# Redesigning a nanobody interface on a UBC core domain

The target is a UBC core domain-containing protein from Bacteroidota, and the sequence shown may be one domain of it. The UBC core is the fold best known from ubiquitin-conjugating enzymes.

Target: MSVAKSISLRKVNRELDACRDYAKKCGWLISDIDEPNQSFTVKMKSPIDNELFILKVVFEDYPEYPLILEFLDPDTGEEGTRKAYPNGRDSFFHKRNPPFICNPCSRKAYRTYSPKQGPHGDWSMTNWRDNPKTGSLTTICEILKVIYSRISNERYYNGGRME

The binder is a nanobody of 121 residues, numbered sequentially from its first residue, not by an antibody scheme.

Starting nanobody: QVQLVESGGGLVQAGGSLRLSCAASGFTVSDAVSAWYRQAPGKEREWVAAIFSSDGKTRYADSVKGRFTISRDNAKNTVYLQMNSLKPEDTAVYYCNVLDVDRVNVSEQYWGQGTQVTVSA

Modelled complex:
């Protein structure tokens, strides 16, 4: 069953407000909310190599359902290409073609959402925050912080964009 | 008490070379991502090059690729920027920067004082 747009929007606004000071300190640029499309973007630069990443967040049916998380190519605006994604050292930025964020907070990781590409048939979208694999990624603020850490810590970041 | 001291700047003619040094104290350069930035008069500071601590991988801004080389000497606790084929556009104050690999959040970058590089036509 869907979540009312106003409920999702109120939740998203509260969670972004909780992240406001952290976003300012990290230099993130968070767009205005596109209410018809239930989405916004976040621009982040890696402090390691100054590479720019643009994350699109779609929050339809949030928080009942996880987010749709996608990167945009900063040069062309194209969604979900390998060149839009960070070059990570592990499978969090999963290097399938097309790539995706591999966590229960990310709808594209689910077989029920992406039958041809989502590897996890063992996960339930309506129970995503209780999945042990979700870890700390239970709110938009925490999700953004973890994504930023994955481009800011060389233990997770291999430099540049995927090839 | 982390301290970074840049040296090796100066005046050079176009086509020439310079080697910048960044001597570190208060931490070990092999434990940090080291980078060079530069700032030309009236412009924003721009990233130039970085060297990763874990595997020594290097990355470069497009404007300097093939001309500049970042390296480090762990025994001397020093990071270098070898600048070849210099152009007048390379004229700037060059800054050394380190980012602690265990503290990647907003507050753990360290900067040197800068060294002037001037490239005459």
């Amino acid at each position: 069953m869907s979540v009312a747009k106003s409920i999702s929007l109120r939740k998203v606004n509260r969670e972004l407000d909780a992240c406001r000071d952290y976003a300012k300190k990290c230099g993130w640029l968070i767009s205005d909310i596109d209410e018809p499309n239930q989405s916004f973007t976040v621009k982040m630069k890696s402090p390691i190599d100054n590479e720019l990443f643009i994350l699109k967040v779609v929050f339809e049916d949030y928080p009942e359902y996880p987010l749709i998380l996608e990167f945009l190519d900063p040069d062309t605006g194209e969604e979900g290409t390998r060149k839009a994604y960070p070059n990570g050292r592990d499978s969090f930025f999963h290097k399938r073609n097309p790539p995706f964020i591999c966590n229960p907070c990310s709808r594209k990781a689910y077989r029920t959402y992406s039958p041809k590409q989502g590897p996890h048939g063992d996960w339930s979208m309506t129970n995503w925050r209780d999945n042990p694999k979700t870890g700390s990624l239970t709110t938009i603020c925490e999700i953004l912080k973890v994504i930023y850490s994955r481009i800011s810590n060389e233990r997770y970041y291999n430099g540049g964009r995927m090839e | 008490q982390v301290q970074l001291v840049e040296s090796g700047g100066g005046l050079v003619q176009a086509g020439g070379s310079l080697r910048l040094s960044c001597a570190a104290s208060g931490f070990t350069v092999s434990d940090a991502v080291s980078a060079w930035y530069r700032q030309a008069p009236g412009k924003e500071r721009e990233w130039v090059a970085a060297i990763f601590s874990s595997d020594g991988k290097t990355r470069y801004a497009d404007s300097v690729k093939g001309r500049f080389t970042i390296s480090r000497d762990n025994a001397k606790n020093t990071v270098y920027l070898q600048m070849n084929s210099l152009k007048p556009e390379d004229t700037a104050v060059y800054y050394c920067n380190v980012l602690d690999v265990d503290r990647v959040n907003v507050s753990e970058q360290y900067w040197g004082q800068g060294t002037q590089v001037t490239v005459s036509a």

The structures are models, and whether each change helps, hurts or leaves binding alone is also a computed judgement, not a measurement.

The modelled site joins several target segments: the Pro47-Ile48-Asp49 loop, neighbouring Asn50, Arg89, the stretch from Ser152 to Asn158, and Lys25 on a helix. In the starting nanobody, CDR1 contributes Val33, which lies against Ile48 and Glu154. CDR2 brings Phe52, Ser53, Ser54, Asp55, Lys57 and Arg59, a mixture of one aromatic ring, small polar groups and charges. CDR3 reaches Pro47, Lys25 and the Ser152–Arg155 stretch, and framework Trp47 covers Asp49 and Asn50. Each variant below is compared with the incumbent, the best design up to that point.

1. The first variant is S54T, in CDR2. Ser54 of the binder makes a hydrogen bond from its backbone to the target's Glu154. The predicted effect is neutral, and the starting design remains the incumbent. Thr54 keeps the backbone bond, adds a side-chain hydrogen bond to Arg89 and touches Glu154, while binder Val106 now meets Tyr148. Threonine retains serine's hydroxyl, which probably explains why the swap is tolerated; the added contacts bring no predicted gain.

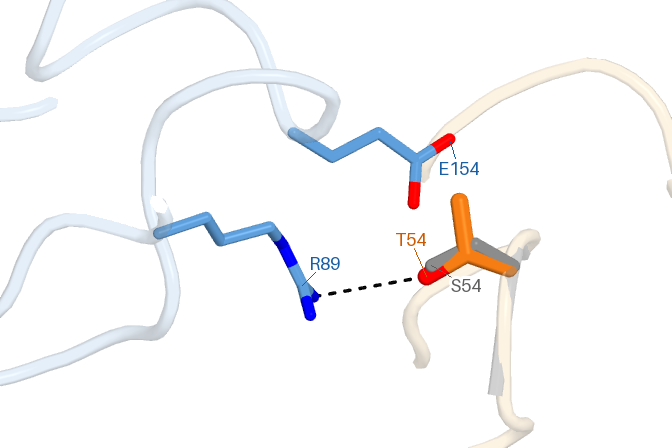
S54T, with the old side chain in gray, the new one in orange and the target's Arg89 and Glu154 in blue. Each close-up shows one of several predicted models, with close polar atoms joined by dashes; only those that persist from model to model count as bonds in the text.

2. Next door, S53Y replaces a small CDR2 residue with a large aromatic one. Ser53 bonds to Glu154 twice over, through its backbone and its side chain. The modelled interaction gets weaker, so the incumbent stays. The model gives no dependable placement for this variant, so its new contacts can't be read. A likely reason is bulk: tyrosine is far larger than the serine that sat close to Glu154.

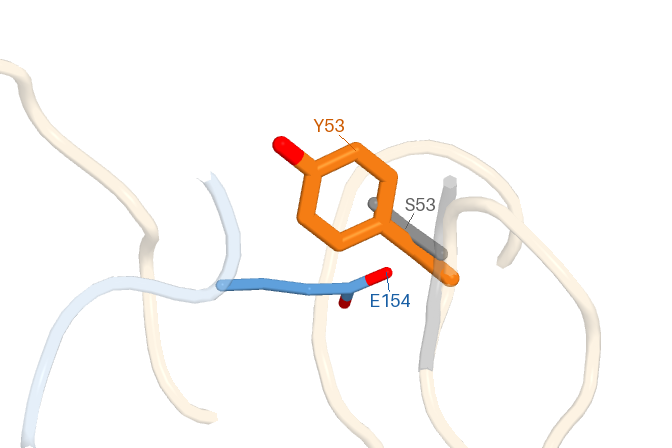
S53Y beside the target's Glu154.

3. S54P returns to position 54, where the incumbent's serine holds Glu154 through a backbone hydrogen bond. The predicted effect is strongly negative, and the replacement is dropped. Again the modelled pose is too uncertain to interpret. Proline restricts the backbone, so it may disturb the very bond that Ser54 supplies, whereas threonine left it in place.

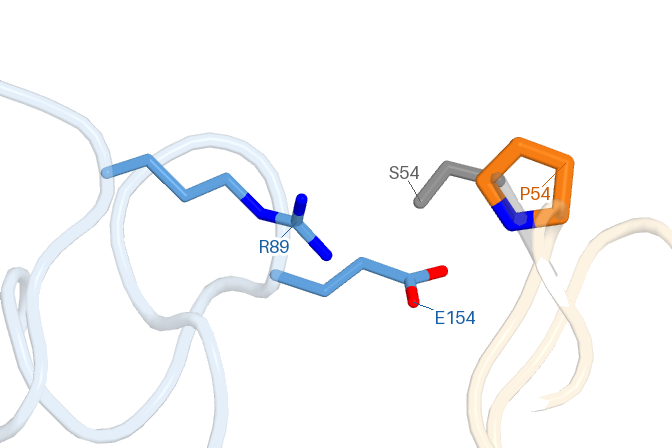
S54P, with the target's Arg89 and Glu154.

4. V106I adds one carbon to a nonpolar CDR3 side chain. Val106 rests against the target's Lys25. Computed binding is essentially unchanged, and valine stays. Ile106 lies against Tyr22 instead. Both side chains are nonpolar and similar in size, so exchanging one such contact for another may simply balance out.

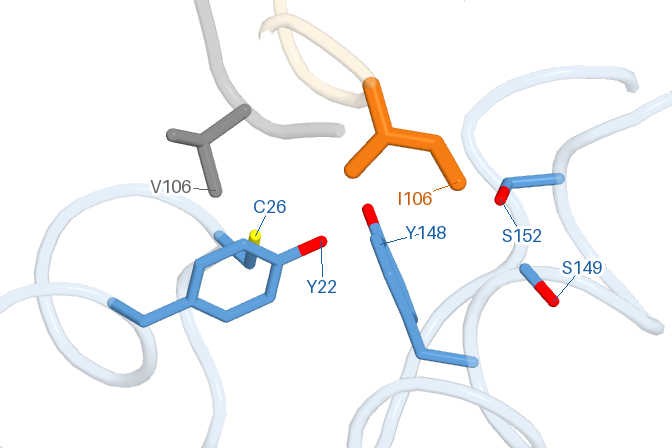
V106I, with the old binder laid onto the new pose, near the target's Tyr22, Cys26, Tyr148, Ser149 and Ser152.

5. D102T removes a negative charge from CDR3. Asp102 forms a salt bridge with the target's Arg155. Even so, the prediction hardly moves, and the incumbent is kept. Thr102 makes no lasting contact with the target, while the side chain of binder Ser107 picks up a hydrogen bond to the backbone of Ser152. The salt bridge may contribute little here, or the new bond may offset its loss; the contacts can't separate the two.

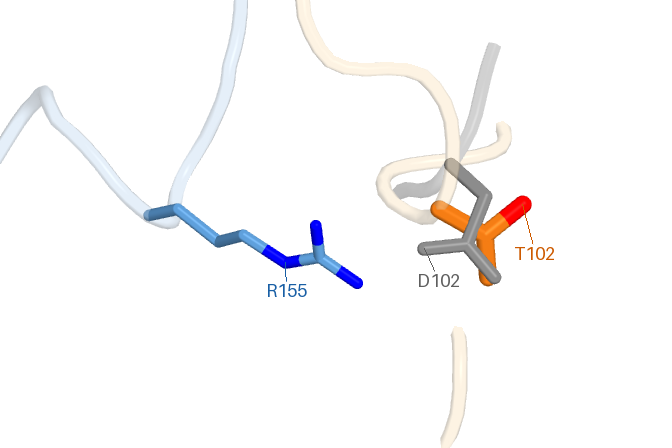
D102T beside the target's Arg155.

6. S53D puts a negative charge at position 53, where serine's backbone and side chain both bond to Glu154. The modelled interaction becomes much weaker, and the incumbent stands. No reliable pose emerges for Asp53. Charge offers a simple explanation: aspartate and Glu154 are both normally negative and should repel each other.

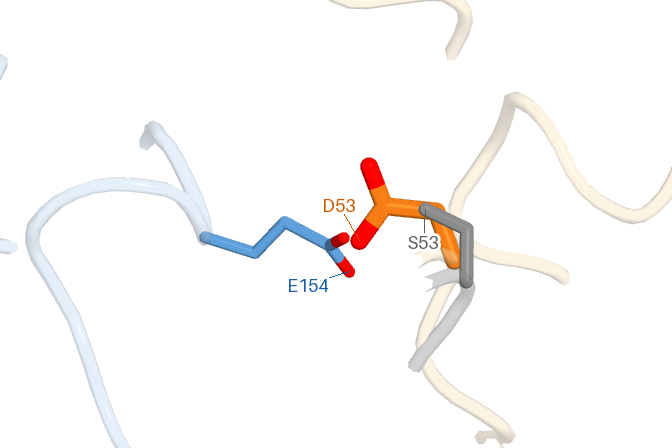
S53D, laid onto the earlier design's pose, with the target's Glu154.

7. A32R places a long, positively charged side chain in CDR1. Ala32 has no lasting contact with the target. The predicted effect is positive, and A32R is carried forward as the new incumbent. Yet Arg32 makes no lasting contact either, so the modelled interface doesn't explain the gain.

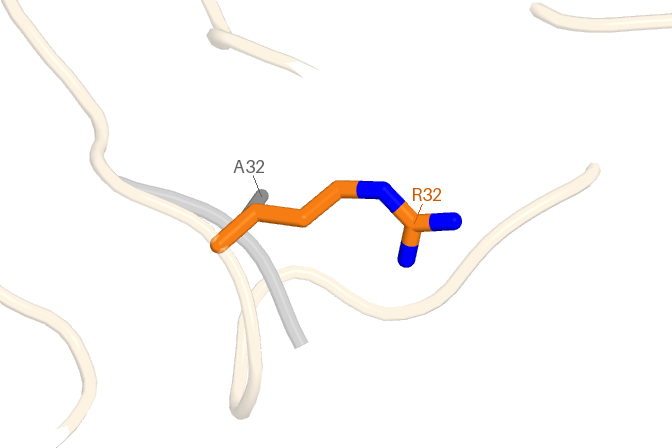
A32R, with no target residue close enough to be drawn.

8. Built on A32R, D55E lengthens an acidic CDR2 side chain by one carbon. In this incumbent's model, Asp55 has only marginal contact with Arg89 and Asn158. Predicted binding stays level, and aspartate is retained. Glu55 forms a salt bridge with Arg89, but Ser54 loses its hydrogen bond to that same arginine and Val101 comes away from Asn153. The negative charge is preserved, and the gain and losses may cancel.

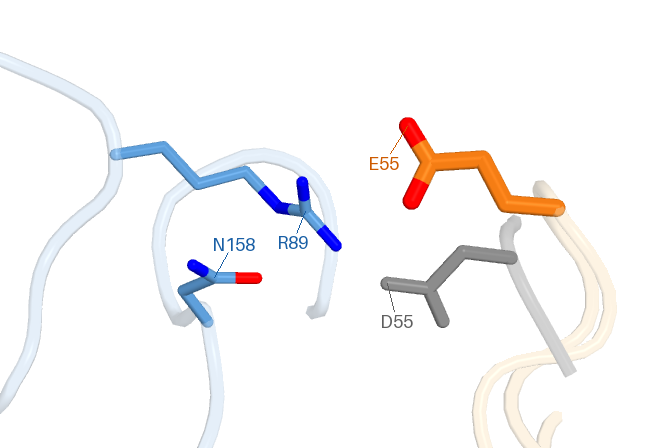
D55E, with the target's Arg89 and Asn158.

9. V106L revisits the CDR3 position where isoleucine was tried. Val106 here makes only slight contact with Tyr22. The outcome is another near tie, and the incumbent doesn't change. Leu106 has no lasting target contact. Since the old contact was so light, there was probably little to lose.

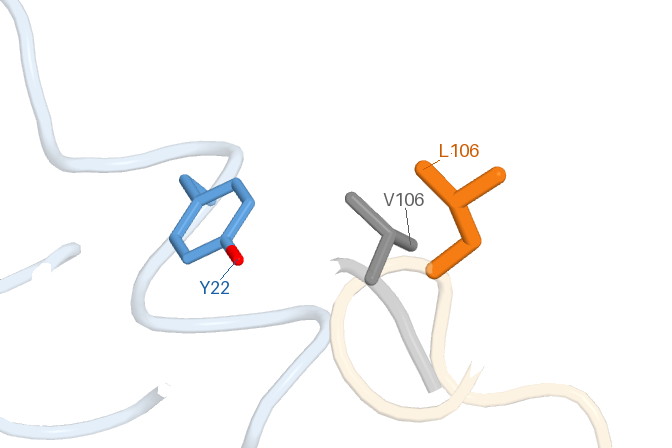
V106L near the target's Tyr22.

10. S53T makes the gentlest change yet at position 53, adding a methyl group while keeping the hydroxyl. Ser53 still bonds to Glu154 through both backbone and side chain. The computed result is plainly worse, so serine remains. Thr53 keeps both bonds and even touches Glu154 more broadly, but Val101 loses its contact with Asn153. Small size may matter here as much as hydrogen bonding, though the contacts alone don't settle it.

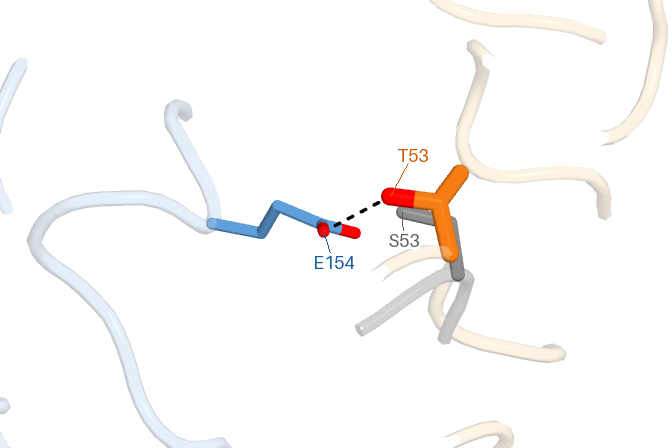
S53T beside the target's Glu154.

11. S107P swaps a polar CDR3 residue for a compact, nonpolar one. The side chain of Ser107 hydrogen-bonds to the backbone of Ser152. The modelled interaction gets much stronger, and the incumbent now carries A32R/S107P. Pro107 gives up that bond and rests against Tyr148, while Ser54's side chain turns from Arg89 to Glu154. Proline's nonpolar surface probably suits the aromatic ring of Tyr148.

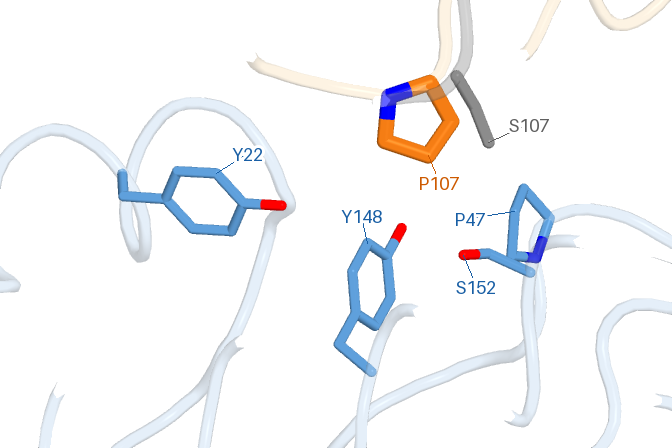
S107P, with the target's Tyr22, Pro47, Tyr148 and Ser152.

12. R59L removes a positive charge from CDR2. Arg59 forms salt bridges with Asp49 and Glu51 and also touches Gly159. Despite what is given up, the predicted effect is positive, and the incumbent becomes A32R/S107P/R59L. Leu59 still lies against Asp49, and Phe52 gains contact with Arg89. One possible reason is that arginine pays a price for shedding water at an interface, a price that nonpolar leucine avoids.

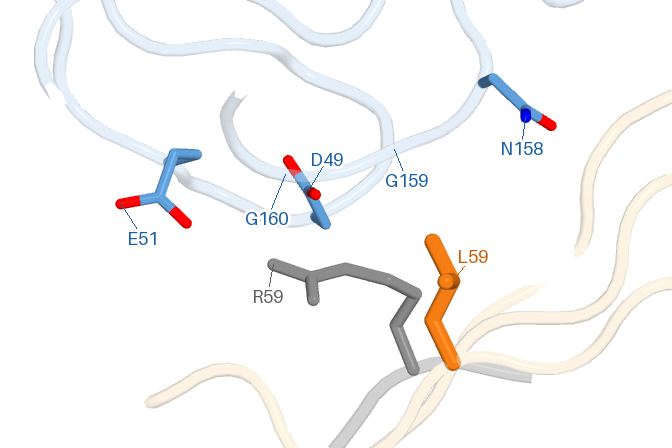
R59L, with the target's Asp49, Glu51, Asn158, Gly159 and Gly160.

13. V106Y tests a large aromatic side chain at position 106. In the current incumbent, Val106 touches Tyr22, Lys25 and Cys26. Computed affinity is about the same, and valine is kept. Tyr106 meets the same three residues, which fits the flat result: the extra size finds no new partner.

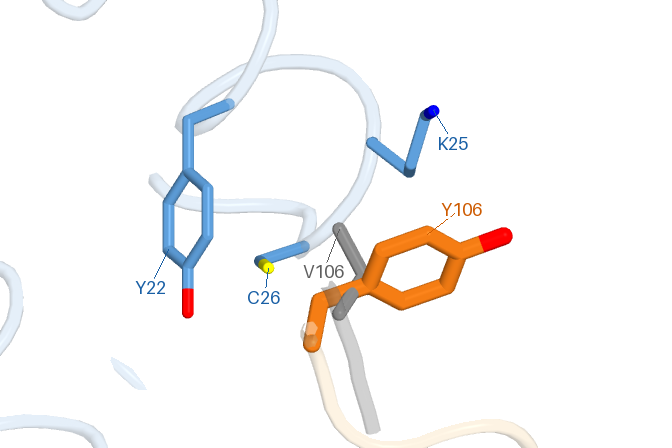
V106Y, with the target's Tyr22, Lys25 and Cys26.

14. L59N makes position 59 polar again, this time without a charge. Leu59 lies against Asp49. The modelled interaction weakens sharply, and leucine stays. Asn59 has no trustworthy pose to examine. Asparagine lacks leucine's nonpolar surface, a plausible cause of the loss.

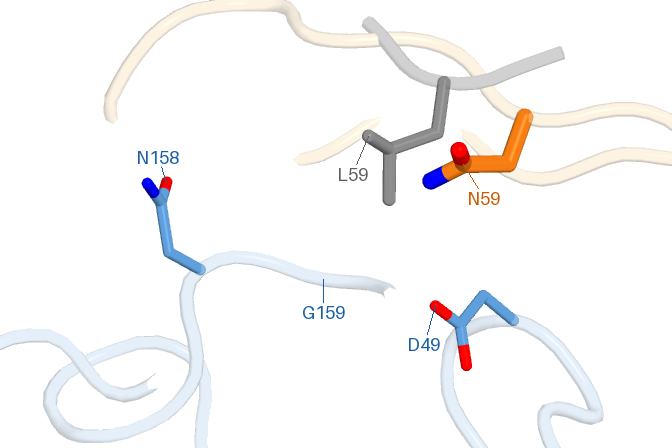
L59N, with the target's Asp49, Asn158 and Gly159.

15. P107Y exchanges the CDR3 proline for a bulky aromatic residue. Pro107 rests against Tyr148. The predicted effect is strongly negative, and the incumbent holds. Tyr107 actually touches more of the target, reaching Tyr148, Ser149 and Ser152, but Val106 loses Cys26 and Gln109 loses both its hydrogen bond to the backbone of Pro47 and its contact with that residue. The larger side chain probably displaces its neighbours.

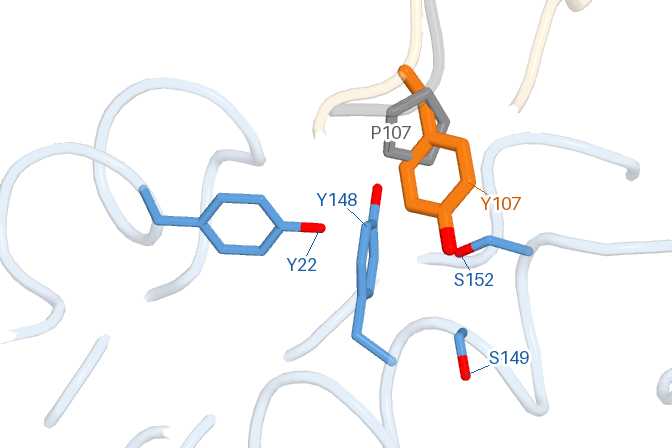
P107Y, with the target's Tyr22, Tyr148, Ser149 and Ser152.

The best design is therefore A32R/S107P/R59L, predicted to bind far better than the starting nanobody.

Final nanobody: QVQLVESGGGLVQAGGSLRLSCAASGFTVSDRVSAWYRQAPGKEREWVAAIFSSDGKTLYADSVKGRFTISRDNAKNTVYLQMNSLKPEDTAVYYCNVLDVDRVNVPEQYWGQGTQVTVSA

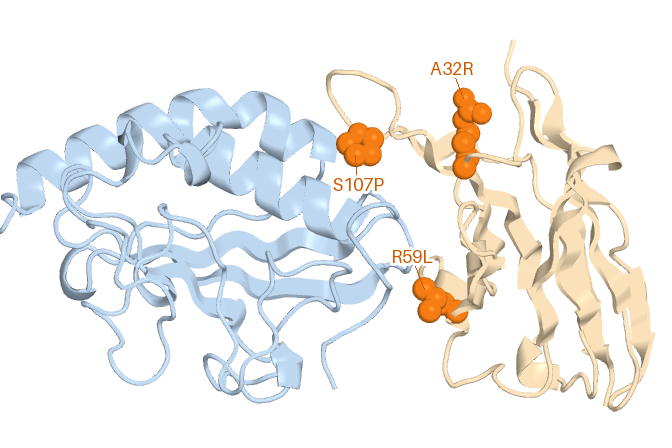
The final complex, with the target in pale blue, the binder in pale orange and the side chains of A32R, R59L and S107P as orange spheres.

**What this target wants from a binder**

The predictions favor a small, uncharged serine at position 53, where it bonds to Glu154. Tyrosine, aspartate and even threonine all lose ground there. Position 54 accepts serine or threonine, but proline is best avoided.

At position 59, leucine against Asp49 is preferred to arginine, and asparagine is strongly disfavored. The lesson is narrow: giving up a salt bridge can pay when a nonpolar side chain takes over, but not with just any uncharged residue. At position 107, compact proline beside Tyr148 is favored over both serine and tyrosine, so more contact isn't automatically better.

Other positions are more forgiving. Position 106 takes valine, isoleucine, leucine or tyrosine with little predicted difference, position 55 accepts either acid near Arg89, and position 102 doesn't appear to need its charge. Arginine at position 32 is favored, but for reasons the contacts leave open.

Around these, the final model keeps Val33 and Phe52 against Ile48 and Glu154, Trp47 over Asp49 and Asn50, Lys57 bonded to Asn158, and Leu99 and Gln109 at Pro47. None of these was varied, so their importance is inferred from contacts alone.